Mutating a nanobody against a CULT domain-containing protein

The target was a CULT domain-containing protein from Pseudomonadota, possibly a single domain of it.

Target sequence: MPFDAQQKHAPKDLLKLGKEKLFCAACSHWITAKDWQISIKDGHEHTVFNPAGLVFHIGCFRDAPGCWATGQPSADFTWFPGYRWRLALCEGCGKQLGWLYTADRSIPAFYGLILNRLKDKA

Starting nanobody sequence: QLQLVESGGGLVQAGGSLRLSCTASGSSDLLGWFRQGPGKEREFVAVIRTSDGKTYYVDSVKGRFTISRDNAKNTLYLQMNSLKSEDTAVYYCAALDPFNHGFGYWGKGTRVTVSS

Modelled complex:
Amino acid sequence: MPFDAQQKHAPKDLLKLGKEKLFCAACSHWITAKDWQISIKDGHEHTVFNPAGLVFHIGCFRDAPGCWATGQPSADFTWFPGYRWRLALCEGCGKQLGWLYTADRSIPAFYGLILNRLKDKA
Amino acid sequence: QLQLVESGGGLVQAGGSLRLSCTASGSSDLLGWFRQGPGKEREFVAVIRTSDGKTYYVDSVKGRFTISRDNAKNTLYLQMNSLKSEDTAVYYCAALDPFNHGFGYWGKGTRVTVSS
């Protein structure tokens, strides 16, 4: 009797997630995972500028459990039209790692994380 | 232009208490305290969201420090109890500035020295 389609013994996502983790570059707190990368607009990675003249190289992620998002959602100077942003801070050390982007409709939220503030080893 | 002025810093013995104050010239959605110890980068201490009063703290101060504010006086506080030598720093009041996509308004700081 062939049961190969029903023989899922281990959740591959958990094992793969454990090997694909991204950590806070400052304190090594676990932040997110490479499997959670998503494309927004025209790609995963974006180079953005703020009115203060700062440049950020960000990657988009569907989730970042190691961040806490705070502040009221703001549309001011948003880099992603239709989304409002809140600060996303490292839960381990409070360093700003990026922003949580939320939209009004049933469009999923995402995190825009500053890539040079993340590392792939604990 | 939001202006922030800290006060209440000083010399205190380990195990002692101190309350910092920060007067603001206007409102912001997010107010917080940061500190910079000798030879260290500026680090997060505590933040309060003004819309609902929700607070967050760095782990090293949880249970010892309390952030609060008085809306009528437009004043932010940091109550610091059970002070340790590692709490020695210049403490800065800060506020969210959307222009910076982050904390962009800063006071000049108030010095706290914890002696053994």

All structures and binding outcomes here were computed, and none was measured in an experiment.

The first design combined the binder mutations F99R and N100I and was predicted to be deleterious. In the starting complex, binder F99 had rested against target P51, A52 and F77, while the backbone of binder N100 hydrogen-bonded to target N50. The mutant could not be placed reliably on the target, so no contacts explained the loss, and neither mutation could be singled out. The starting nanobody remained the parent sequence.

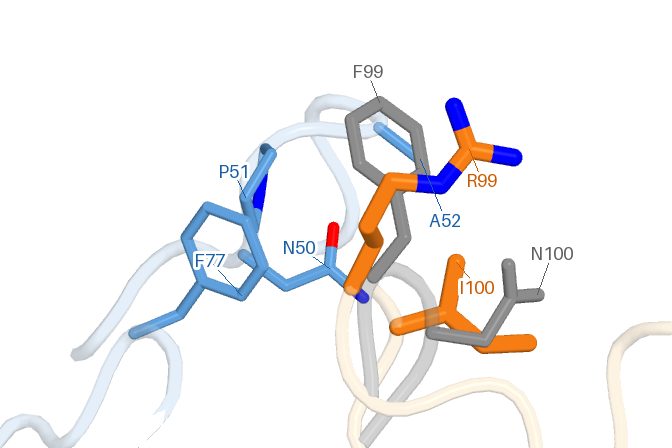
Binder mutations F99R and N100I near target N50, P51, A52 and F77, with old side chains in gray, new ones in orange and target residues in blue. These views use one predicted model apiece and draw its polar contacts as dashes; some don't hold up in repeat predictions, and the text doesn't count them.

V47I in the binder was predicted to be neutral. Isoleucine lay against target W68 just as valine had, and binder L30 picked up contacts with target G71 and L87. The site apparently had room for one more carbon but offered no reward for it, and valine was retained.

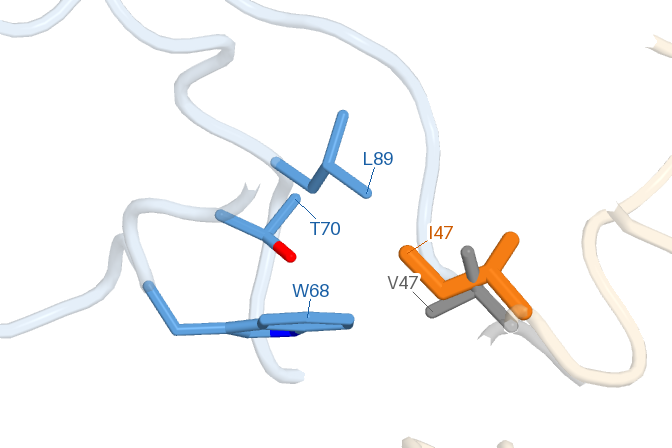
Binder mutation V47I beside target W68, T70 and L89.

V47W, at the same binder position, underperformed in silico. Where valine had touched target W68, tryptophan left the complex without a dependable model. Since isoleucine had been accepted, the much larger indole ring may have crowded the site, though there were no contacts to confirm this. The mutation was dropped.

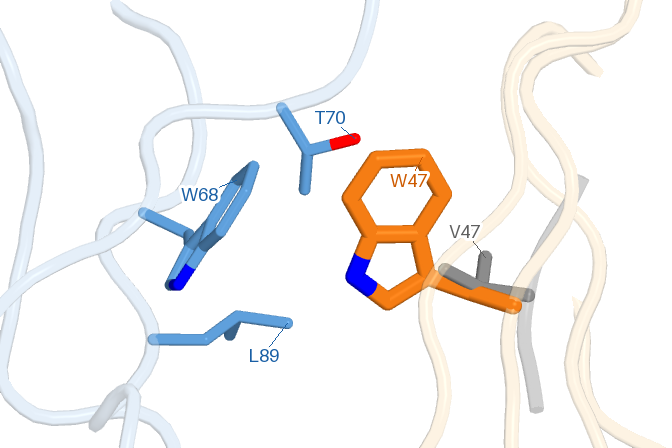
Binder mutation V47W with target W68, T70 and L89.

F99R on its own was predicted to be beneficial. The binder's new arginine kept the contacts with target P51 and F77, gave up packing against A52, and made a backbone hydrogen bond to target N50. Binder H101 also gained a hydrogen bond to N50, and binder L30 reached target G71 and L87. Arginine's long aliphatic stem can stand in for some of a ring's packing, which may have let the loop settle better around N50. This design became the parent sequence. It also suggested that the first design had suffered from N100I or from the pairing of the two mutations.

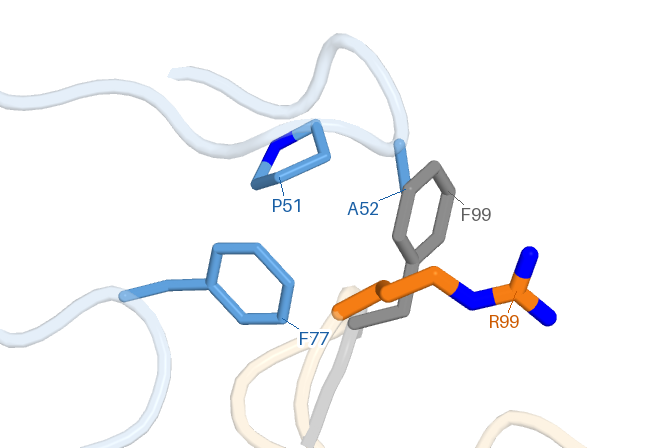
Binder mutation F99R next to target P51, A52 and F77.

Pairing Y56F with F103I gave a large predicted loss. In the parent sequence, binder Y56 had contacted target W68 and E91 and hydrogen-bonded to the backbone of target E91 and G92. Phenylalanine, lacking the hydroxyl, kept only the packing. Binder F103 had leaned on target L87, whereas isoleucine found no consistent partner. The contacts of binder L30 with target G71 and L87 also disappeared, as did the bond from binder R99 to target N50. Either mutation could have been responsible, and neither was kept.

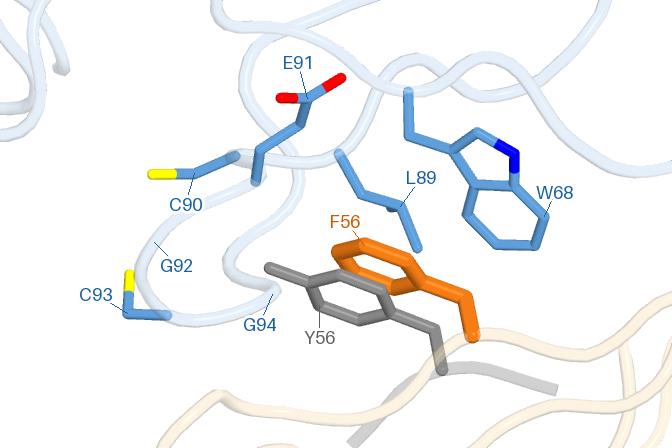
Binder mutation Y56F near target W68 and the stretch from L89 to G94.

H101Q was predicted to diminish binding. Binder H101 had sat in an aromatic pocket formed by target F77, W79, W85 and W99, while also touching and hydrogen-bonding to target N50. Glutamine preserved the tryptophan contacts, the bond to the F77 backbone, and the main-chain bonds to target Q96 and W99. It lost the N50 interactions and the packing against F77, and binder P98 slipped away from target W85. The flat histidine ring probably fitted this pocket more fully, and it stayed in the parent sequence.

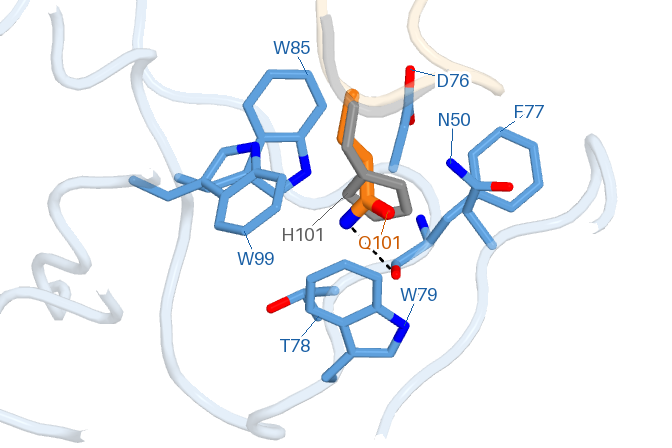
Binder mutation H101Q among target N50, F77, W79, W85 and W99.

The P98W design was predicted to be severely damaging and was discarded. Binder P98 had nestled against target D76, F77 and W85, but with tryptophan no trustworthy binding arrangement emerged. Excess bulk was a plausible cause, although the model could not show it.

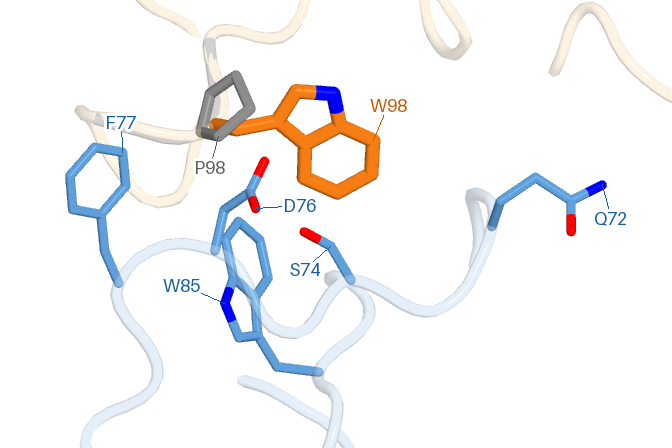
Binder mutation P98W with target Q72, S74, D76, F77 and W85.

Together, V47I and G102L underperformed badly in silico. Binder residue 47 left target W68 and only grazed L89. Binder G102 had been at the edge of contact with target L87 and Q96, and leucine additionally brushed target N50, L54 and F56 without packing firmly. Binder P98 lost target D76 and F77, and binder R99 lost its bond to N50, although binder D29, F44 and N100 gained contacts. Because V47I alone had been neutral earlier, G102L was the likelier cause, perhaps because the loop needed glycine's small size or flexibility. Both mutations were set aside.

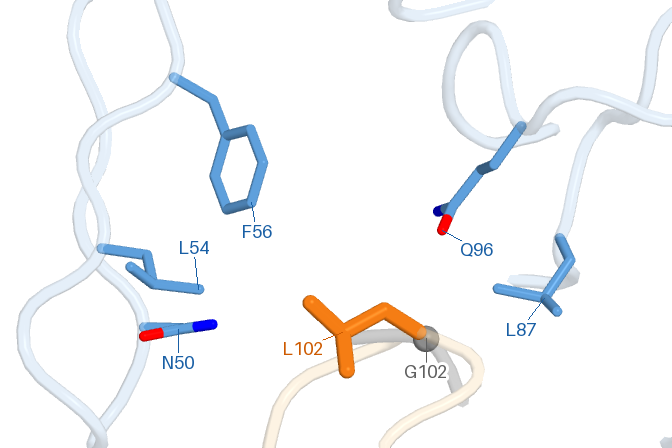
Binder mutation G102L near target N50, L54, F56, L87 and Q96.

P98L produced a large predicted gain. Leucine met the same target residues as proline, namely D76, F77 and W85, and binder N100 gained a contact with target A52. So small a change in contacts did not account for the size of the effect. Leucine may have fitted the surface more closely or relaxed the backbone, without the bulk of tryptophan. The parent sequence now carried P98L and F99R.

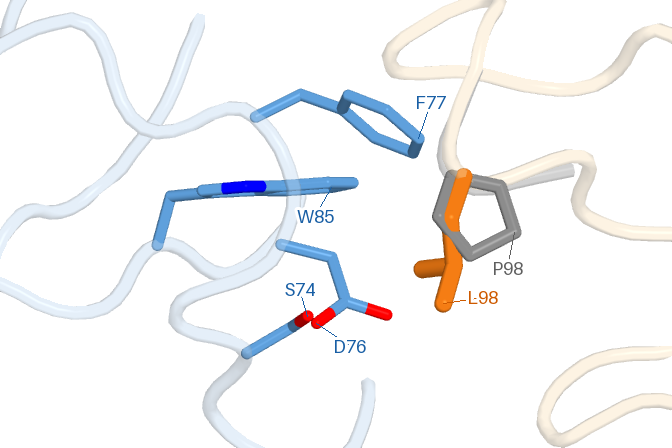
Binder mutation P98L beside target S74, D76, F77 and W85.

The combination of R49E and H101Q was predicted to be advantageous. Binder R49 had touched target G71 while holding its positive charge close to target R86. Glutamate replaced that unfavorable pairing with a salt bridge and added hydrogen bonds to target T70 and the G71 backbone. Binder Q101 again kept the pocket's tryptophan contacts and backbone bonds but lost packing against target N50 and F77, and binder L98 also lost F77. H101Q alone had been deleterious in an earlier background, so the charge reversal probably supplied the gain, though R49E was never tried alone. Both mutations entered the parent sequence.

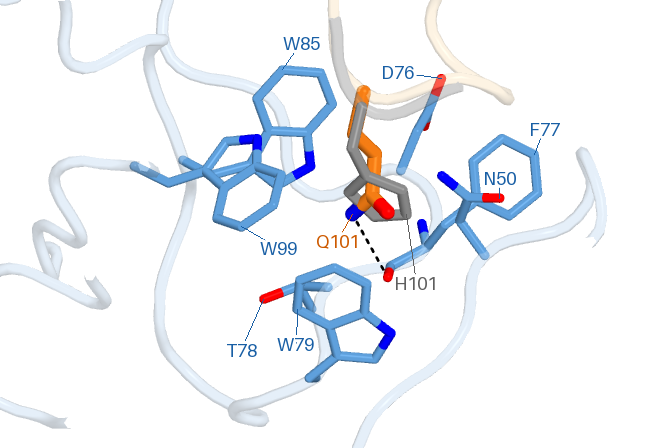
Binder mutation H101Q surrounded by target N50, F77, W79, W85 and W99.

Y56V with N100I was predicted to be tolerated. Binder V56 contacted target W68 as tyrosine had, and binder I100 kept the backbone bond to target N50 while losing A52. Binder D29 and E49 gained hydrogen bonds to target Q72, whereas binder V47 lost W68 and binder R99 lost its main-chain bond to A52. A backbone bond needs no particular side chain, which may explain why N100I was accepted here, although the first design suggested that this depended on context. The parent sequence was unchanged.

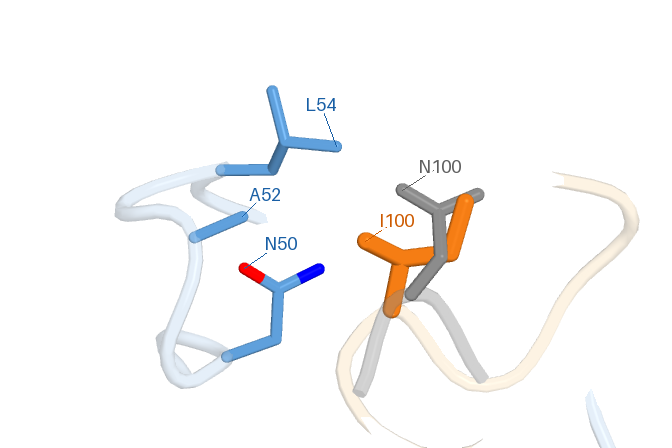
Binder mutation N100I near target N50, A52 and L54.

D29P led to a predicted loss and was not kept. Binder D29 had only skimmed target Q72, and proline made no lasting contact, while binder E49 added packing against target G71. These small shifts did not explain the result. Proline may have restricted the shape of its own loop.

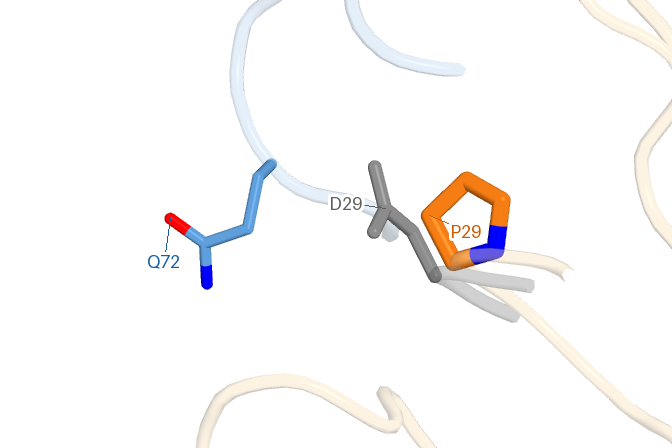
Binder mutation D29P with target Q72.

Q101L performed on a par with the parent sequence in silico and was not adopted. The binder's leucine kept the contacts with target W79, W85 and W99 and the main-chain bonds to target Q96 and W99. It could not form glutamine's hydrogen bond to the target F77 backbone, and binder R99 lost its bond to target A52. Burying a nonpolar side chain among the tryptophans may have made up the difference.

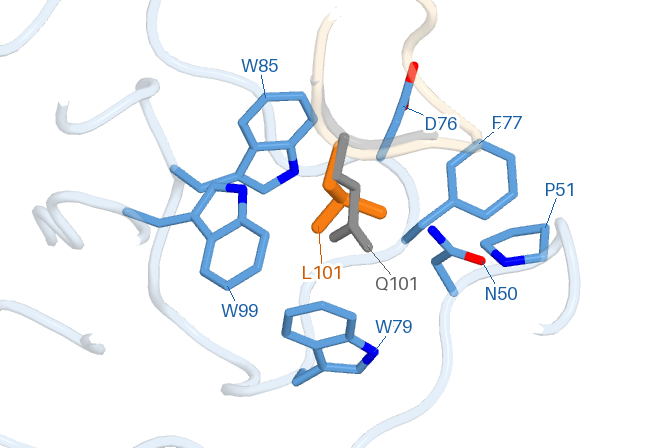
Binder mutation Q101L among target F77, W79, W85 and W99.

Q101M was also predicted to be neutral. Like leucine, methionine gave up the bond to target F77 and preserved the tryptophan packing and main-chain bonds, and it additionally reached target N50. The pocket seemed to accept medium-sized side chains whether polar or nonpolar. Glutamine remained in the binder.

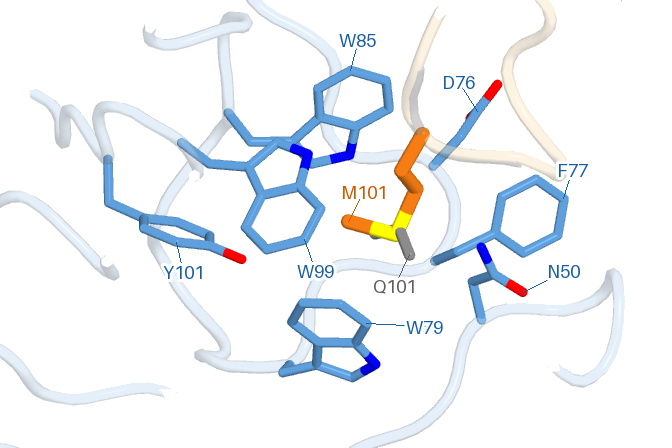
Binder mutation Q101M with target N50, F77, W79, W85 and W99.

Q101A was predicted to be deleterious. Alanine retained the main-chain bonds and still touched target W85 and W99, but lost both target W79 and the bond to F77. Binder R99 lost its bond to target A52 as well. Leucine had shed those same two bonds without penalty, so incomplete filling of the pocket, particularly near W79, was the more likely cause. The parent sequence stood.

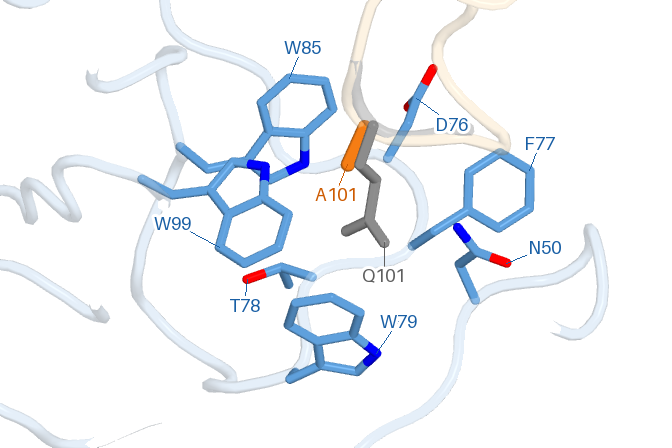
Binder mutation Q101A near target F77, W79, W85 and W99.

A design carrying D29L and L30S was predicted to diminish binding. Binder residue 29 went from a marginal contact with target Q72 to no stable contact. Binder L30 had been seated against target T70 and L87, whereas the short, polar serine only just reached T70 and G71. Binder Q101 gained a contact with target N50, and binder R99 lost its bond to target A52. Removing the L30 packing was a reasonable explanation, but D29P had shown that position 29 could matter too. Neither mutation was carried forward.

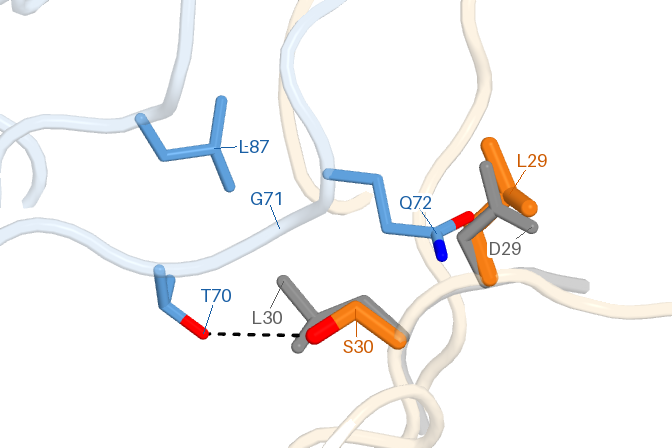
Binder mutations D29L and L30S beside target T70, G71, Q72 and L87.

V47E was predicted to be tolerated. The binder's glutamate maintained the contact with target W68 and both touched and hydrogen-bonded to target T70, while binder L30 lost its own contact with T70. The exchange may have roughly cancelled out, and valine was retained.

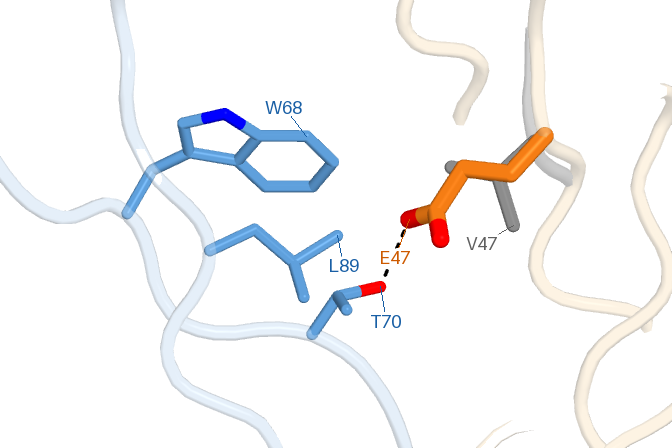
Binder mutation V47E next to target W68, T70 and L89.

The best design overall carried R49E, P98L, F99R and H101Q. It far outperformed the starting nanobody in silico, and its interface was modelled with confidence.

Final nanobody sequence: QLQLVESGGGLVQAGGSLRLSCTASGSSDLLGWFRQGPGKEREFVAVIETSDGKTYYVDSVKGRFTISRDNAKNTLYLQMNSLKSEDTAVYYCAALDLRNQGFGYWGKGTRVTVSS

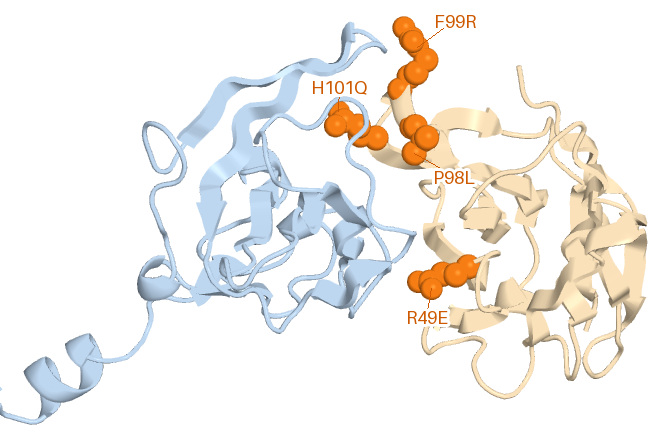
The whole final complex, with the target in pale blue, the binder in pale orange and the side chains changed by R49E, P98L, F99R and H101Q as orange spheres.

Overall, the predictions favored a binder whose loop from 98 to 103 engaged the target's aromatic pocket and its rim. Binder position 101 needed enough side chain to reach target W79 as well as W85 and W99, while its backbone bonded to target Q96 and W99. Glutamine, leucine and methionine served about equally, and histidine did better than glutamine in their one direct comparison. Leucine was preferred at binder 98, against target W85, and arginine at binder 99, against target P51 and F77. Binder 100 held target N50 through its backbone.

Outside that loop, the predictions favored the design with glutamate at binder 49, where it complemented target R86 and hydrogen-bonded to T70 and G71. The best design also kept binder L30, L96 and F103 as nonpolar partners for target L87, and binder F44, V47 and Y56 around target W68. Binder position 47 accepted isoleucine or glutamate without benefit.

The binder changes to avoid, by these predictions, were tryptophan at 47 or 98, alanine at 101 and proline at 29. Less certainly, since the evidence came from paired mutations, they also argued against a positive charge facing target R86, a bulky replacement for binder G102, and smaller side chains at binder L30 or F103.